# Shaping a nanobody against a Terrabacteria dehydratase

The target was a dehydratase from the Terrabacteria group: MFFEDFEVGQVFTSQGRTITETDVVLFAGWSWDTNPPHTDAESMRDSRFGGRIAHGMLGISVAMGLASRLGVFEDSSIALLGIDEWRFTAPIRIGDTVRCRVEIVGARATSRGDAGILDRRFELRNQHDEVVQEGRIGLMVSRRPAD

The starting nanobody, numbered sequentially along its chain, was: QVQLVETGGGLVQPGGSLRLSCTASGFLFKYYVMNWVRQAPGKGLEWLSGINHNGAYTYYADSVKGRFTISRDNAKNTLYLQMNSLQPDDTAVYFCAKDLTVLDYSPNYRPRLNYWGQGTQVTVSS

Co-folded model of the target and the binder:
Amino acid sequence: MFFEDFEVGQVFTSQGRTITETDVVLFAGWSWDTNPPHTDAESMRDSRFGGRIAHGMLGISVAMGLASRLGVFEDSSIALLGIDEWRFTAPIRIGDTVRCRVEIVGARATSRGDAGILDRRFELRNQHDEVVQEGRIGLMVSRRPAD
Amino acid sequence: QVQLVETGGGLVQPGGSLRLSCTASGFLFKYYVMNWVRQAPGKGLEWLSGINHNGAYTYYADSVKGRFTISRDNAKNTLYLQMNSLQPDDTAVYFCAKDLTVLDYSPNYRPRLNYWGQGTQVTVSS
């Protein structure tokens, strides 16, 4: 889809992805974020969460991956513009299945007129349809080619 | 400009069948959830059925479940409604409707209709 194909109020909902122990272990390894909530199963078993939880930043990364799999942004995407007002509203536990909901909340042409800017509201939702993370991710997209 | 053109309406006897078609243009049909709605004389719009972009999920109002079947052909930009076991209270104008929902892989569907066609008249009478 190109800039002209997007309209305010459009909603996209991704397929589900189950967050595994392997996902959390790998994220801890390459990020170097080895804080005990993500790595210490024994201490977390008795915690308010009942087990290890995924990193907040793993959630953002998974949300972007799920949005990418929609296949509507890839061909027109020029640049990510930022992540704004991101909130971590509930934990992601190992075994949870998450989906990404993307809503177009704003769309404007650039001053040059050769691109558009999408203001996108992201929600990461678990298998109970509970919002676990949310925020805004702006995207610059190309206009449809003249021919 | 979005255009939705419904065809296949007409007069049918009780217990009969009809197949409605809707040809879409002016938008990327294959990305959108599509719907059928109807308006009976003296009543408001009633949502009947929806289908996600690839046809993997279909949704039905209780009033038509088991009698009506929604389908789509993305190669022809066409939406269909197969209506069986028609009764006099199915008499209405039937509309094809575009949804603001695009690429919905969720089982939790809620219609967000933003455009519909001129409609096709269906009359069920002996």

Every structure and every effect on binding described here was predicted by computation, not measured.

## CDR3 beside target Arg99 and Glu7

The first step changed Pro107 to Gln in the binder's CDR3 loop, where the proline only grazed target Arg99. Predicted binding was unchanged, and the starting sequence remained the best design so far. The glutamine found no lasting partner, suggesting that this position contributed little.

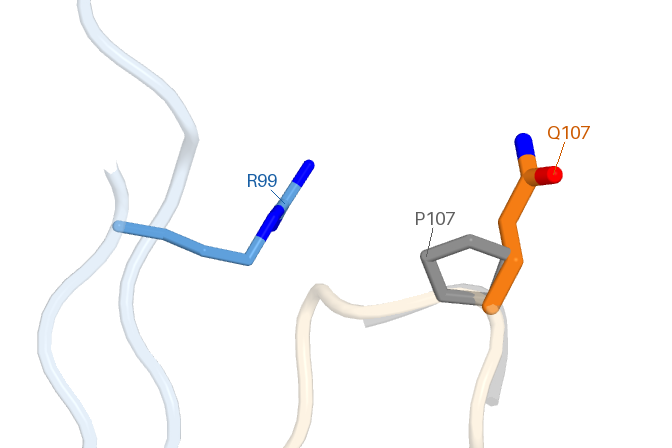
Pro107 to Gln near target Arg99, with the old side chain in gray, the new one in orange and the target in blue. Here and below, any dashes link polar atoms that lie close in one sampled model; some don't hold up in repeat predictions, and the text doesn't count them.

Next came Asn114 to Tyr, at a CDR3 residue that hydrogen-bonded to target Glu7. The variant scored below the start and was dropped. It could not be placed reliably on the target, perhaps because a rigid aromatic ring was too bulky here.

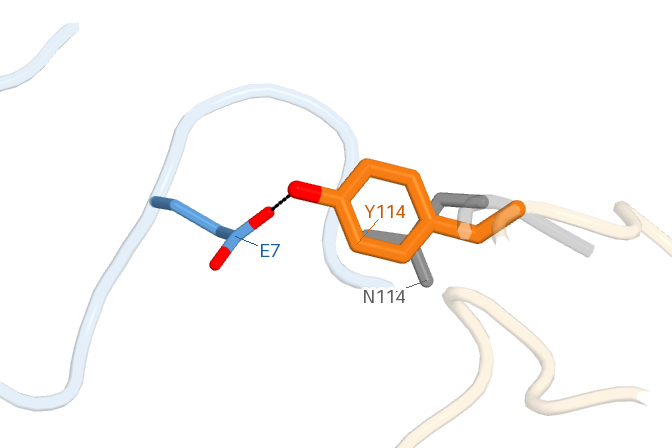
Asn114 to Tyr, with target Glu7.

## CDR1 at target Asp5, CDR3 at target Val11 and Glu7

In the CDR1 loop, Leu28 to Arg replaced a side chain that rested against target Asp5. This was predicted to be harmless but offered no gain, so it was not kept. The arginine formed no salt bridge with Asp5 and lay near the similarly charged target Arg144, while binder Tyr31 lost contact with target Val72. Neither lost contact appeared essential.

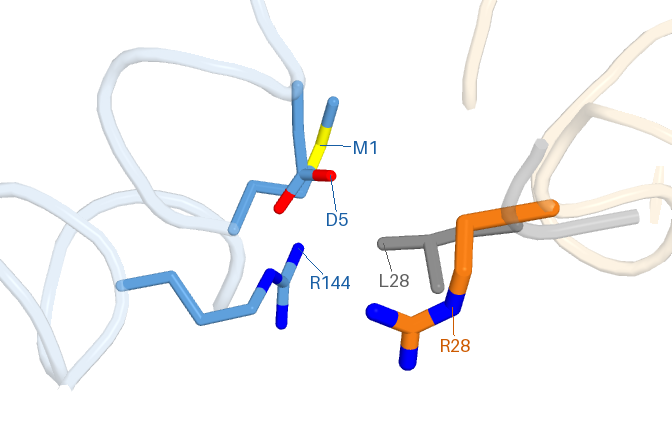
Leu28 to Arg, with target Met1, Asp5 and Arg144.

Thr101 to Asp altered a CDR3 residue that lightly brushed target Val11. Predicted binding was reduced, and the threonine stayed. No dependable model of the complex emerged to explain why. The flanking binder residues, Leu100 and Val102, both made backbone hydrogen bonds to Val11, and aspartate may have suited that extended shape less well than the beta-branched threonine.

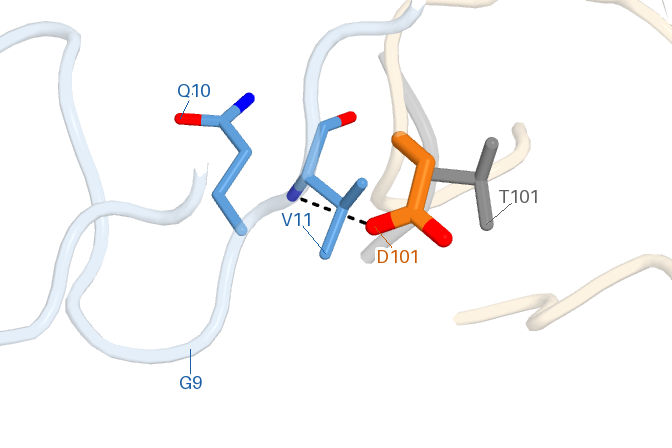
Thr101 to Asp, with target Gly9, Gln10 and Val11.

Leu28 to Lys revisited the leucine lying against target Asp5. It scored level with the start and was set aside. Like arginine, lysine sat near target Arg144, and binder Tyr31 again parted from target Val72. A positive charge here seemed to find no useful partner.

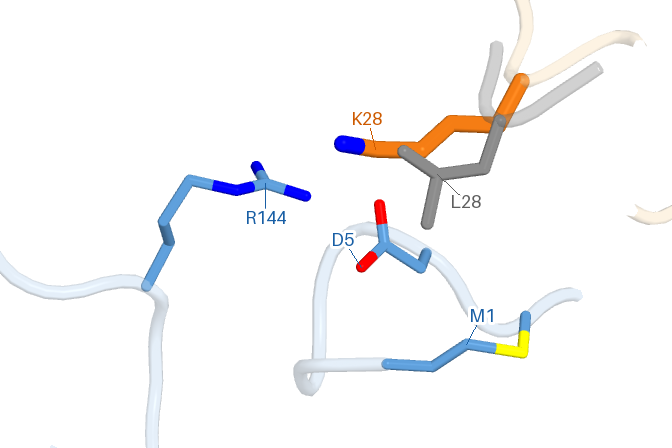
Leu28 to Lys, with target Met1, Asp5 and Arg144.

Asn114 to Lys put a positive charge where the asparagine had hydrogen-bonded to target Glu7. Predicted binding was unchanged, so the asparagine remained. The lysine formed a salt bridge with Glu7 and binder Tyr115 gained a hydrogen bond to it, while binder Leu28 left target Asp5. Because binder Lys98 already paired with Glu7, a second charge may have had little to add.

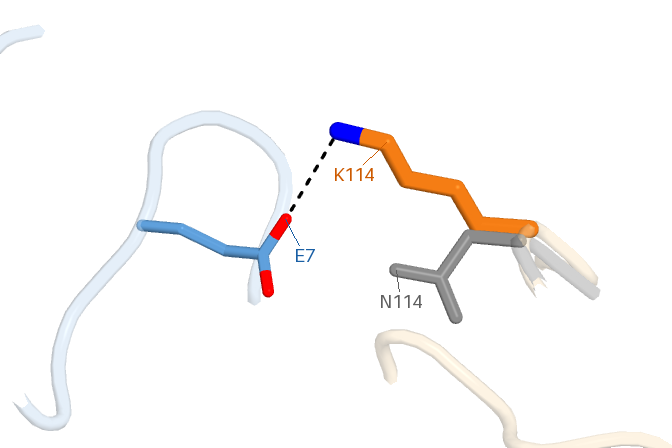
Lysine in place of Asn114, with target Glu7.

## CDR3 along target Gln10 to Gln15

The next step, Ser106 to Asp, changed a small residue nestled against target Thr13. It scored far below the start and was discarded. The bound arrangement was uncertain, but one possible cause was the cost of stripping water from a carboxylate so close to the target surface.

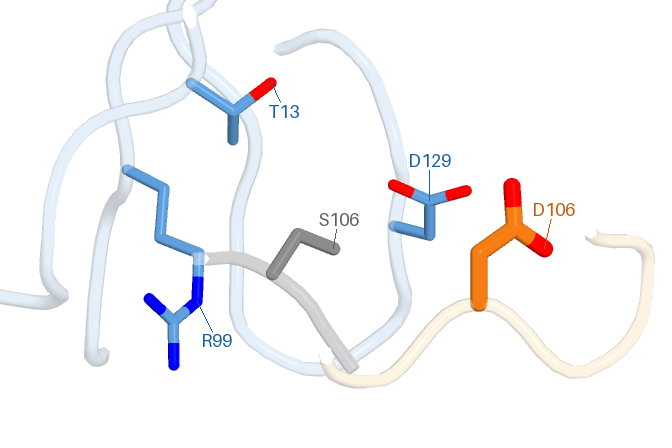
Ser106 to Asp, overlaid on the earlier design's pose, with target Thr13, Arg99 and Asp129.

Tyr105 to Asp replaced a residue that lay against target Ser14, Gln15 and Leu70, paired backbone to backbone with Thr13, and made a backbone hydrogen bond to Arg99. Predicted binding was sharply reduced, and the tyrosine was retained. The variant had no convincing placement. A short, charged side chain probably could not cover the surface that the ring had, especially the hydrophobic Leu70.

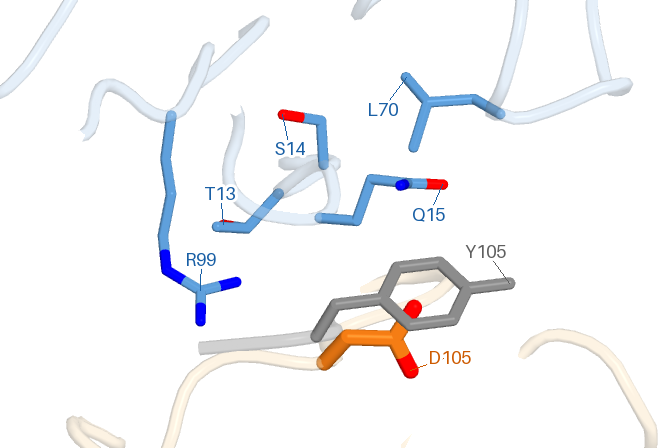
Tyr105 to Asp, with target Thr13, Ser14, Gln15, Leu70 and Arg99.

Val102 to Tyr enlarged a side chain that touched target Gln10 and Phe12 while its backbone bonded to Val11. The replacement was predicted to be harmful and was not adopted. The model gave no trustworthy contacts, though a large ring could plausibly have pushed the paired backbones apart.

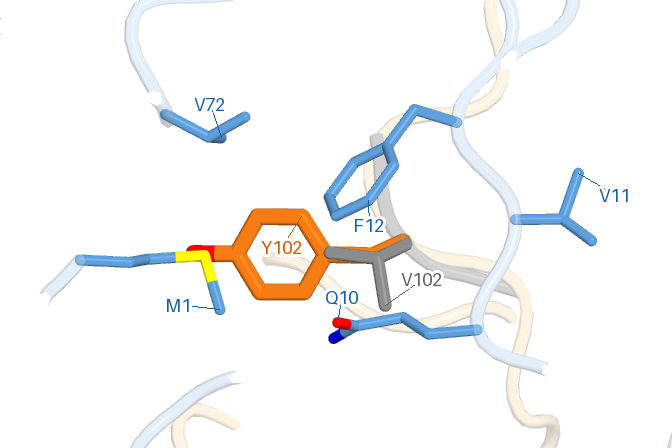
Val102 to Tyr, with target Met1, Gln10, Val11, Phe12 and Val72.

Val102 to Phe put a ring without the hydroxyl into the same spot beside target Gln10 and Phe12. This variant scored far below the start, so the valine stayed. Again no clear complex emerged. Together, the two aromatic replacements suggested that space was limited, even for a purely hydrophobic side chain.

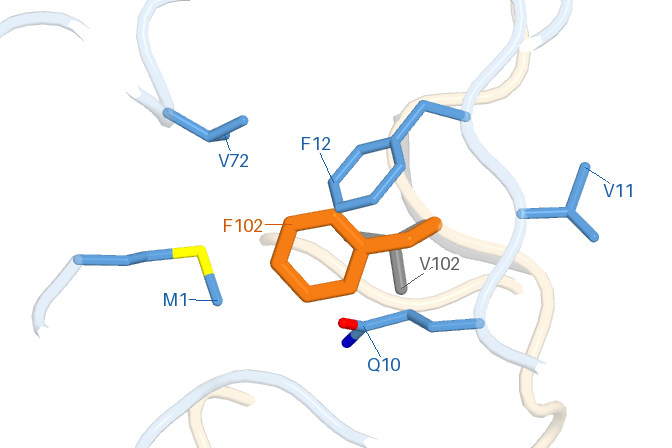
Val102 to Phe, with target Met1, Gln10, Val11, Phe12 and Val72.

## Around target Met1, Val72 and Thr13

Back in CDR1, Tyr31 to Leu removed a ring that leaned on target Met1 and Val72. Predicted binding held steady, and the replacement was not carried forward. The leucine reached only Met1, and binder Leu28 lost its contact with target Asp5. This part of CDR1 apparently bore little of the load.

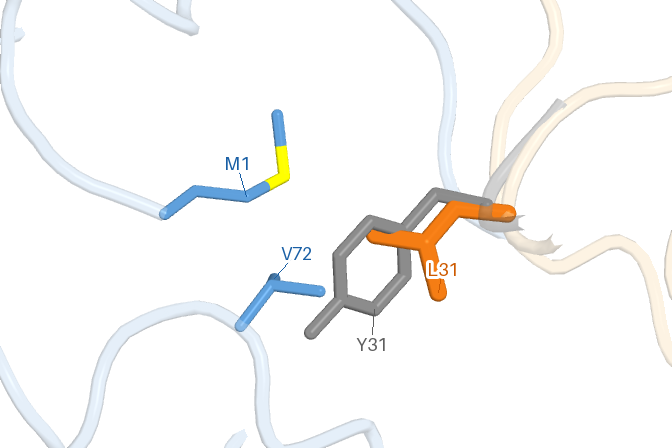
Tyr31 to Leu, with target Met1 and Val72.

Leu103 to Val shortened a CDR3 side chain that touched target Phe12, Leu70 and Val72, at a residue whose backbone paired with Thr13. Predicted binding was greatly improved, making this the best design so far. The valine kept the backbone bond and the contacts with Leu70 and Val72 but gave up Phe12, while binder Val102 gained a contact with target Met1. Valine favors an extended backbone, so it may have steadied the pairing, or its smaller size may have let the loop settle more comfortably.

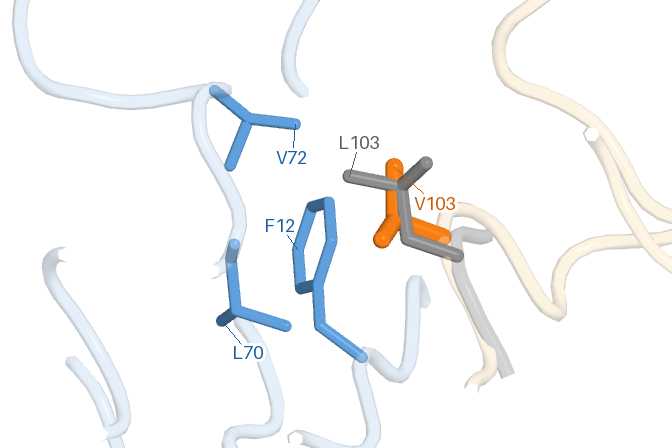
Leu103 to Val, with target Phe12, Leu70 and Val72.

With Val103 in place, Asp104 to Asn neutralized a residue that made only glancing contact with target Thr13. It scored above the best design so far, and both replacements were carried forward. The asparagine touched Thr13 just as lightly, so contacts did not explain the gain. Removing the charge may have made this stretch easier to draw out of water.

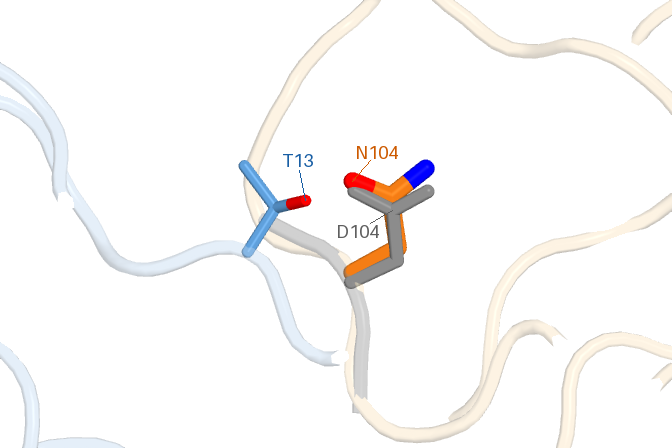
Asp104 to Asn, with target Thr13.

## The acidic patch at target Asp5 and Glu7

On this doubly changed binder, Leu28 to Pro put a rigid residue where leucine had met target Asp5. Predicted binding was unchanged, and the leucine was kept. Proline still touched Asp5, and binder Tyr32 gained a contact with target Met1. Meanwhile, binder Ser106 lost target Thr13, and binder Arg112 lost both its contact with target Val11 and its salt bridge to Glu103. These shifts either balanced out or mattered little.

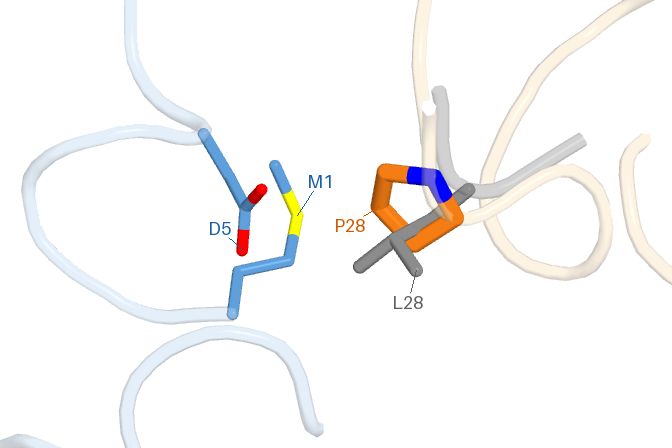
Leu28 to Pro, with target Met1 and Asp5.

Lys98 to Pro replaced the residue at the base of CDR3 that formed a salt bridge with target Glu7. It was predicted to be very harmful and was rejected. No reliable bound structure was obtained. Proline both removed the charge and constrained the backbone, and either could have been responsible.

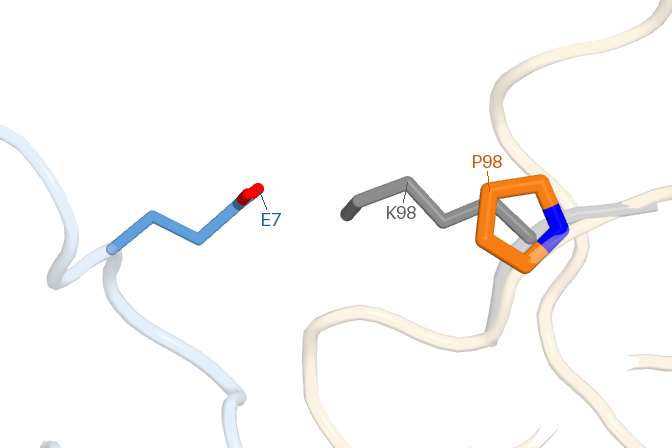
Lys98 to Pro, overlaid on the earlier design's pose, with target Glu7.

Asn114 to Ser shortened the other side chain bonded to target Glu7. The variant scored about even with the best design so far and was not taken up. Serine made no persistent target contact, and binder Leu28 slipped off target Asp5. The asparagine's hydrogen bond therefore looked dispensable, consistent with bulk having been tyrosine's problem.

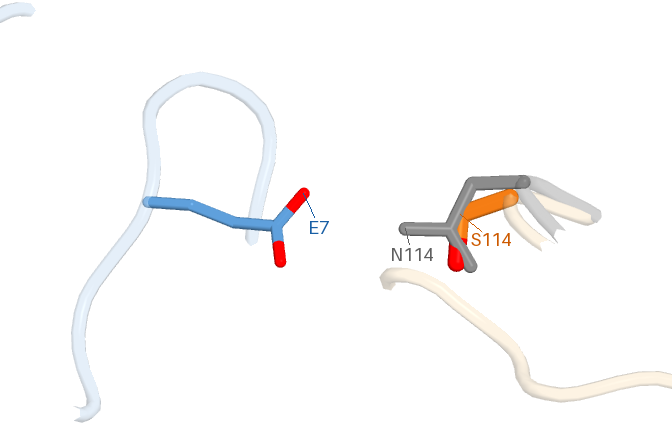
Asn114 to Ser, with target Glu7.

## What this target wants from a binder

The best design overall combined Leu103 to Val with Asp104 to Asn, and its predicted binding was far above that of the start: QVQLVETGGGLVQPGGSLRLSCTASGFLFKYYVMNWVRQAPGKGLEWLSGINHNGAYTYYADSVKGRFTISRDNAKNTLYLQMNSLQPDDTAVYFCAKDLTVVNYSPNYRPRLNYWGQGTQVTVSS

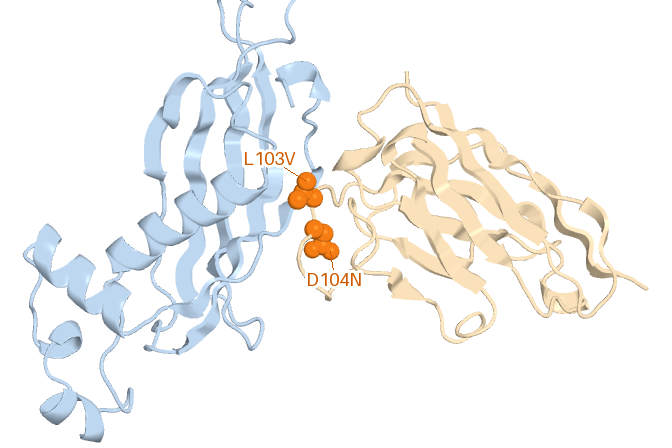
The whole final complex, with the target in pale blue, the binder in pale orange and the replaced side chains, Val103 and Asn104, as orange spheres.

In the confidently modelled final interface, CDR3 made most of the contacts. Binder Leu100 and Val102 paired with the backbone of target Val11, and binder Val103 and Tyr105 with that of target Thr13. Val103 still touched target Leu70, but its contact with Val72 and that of Val102 with Met1 were no longer evident.

Along this stretch, the predictions favored compact, beta-branched side chains at binder positions 101 to 103, neutral asparagine at 104, tyrosine at 105 and serine at 106. They also favored keeping Lys98 opposite target Glu7, although only proline was tried in its place. Binder positions 28, 31 and 107 tolerated the replacements tested without benefit, as did 114 with lysine or serine. The choices predicted to be worth avoiding were aromatic rings at 102, tyrosine at 114, proline at 98, and aspartate at 101, 104, 105 or 106.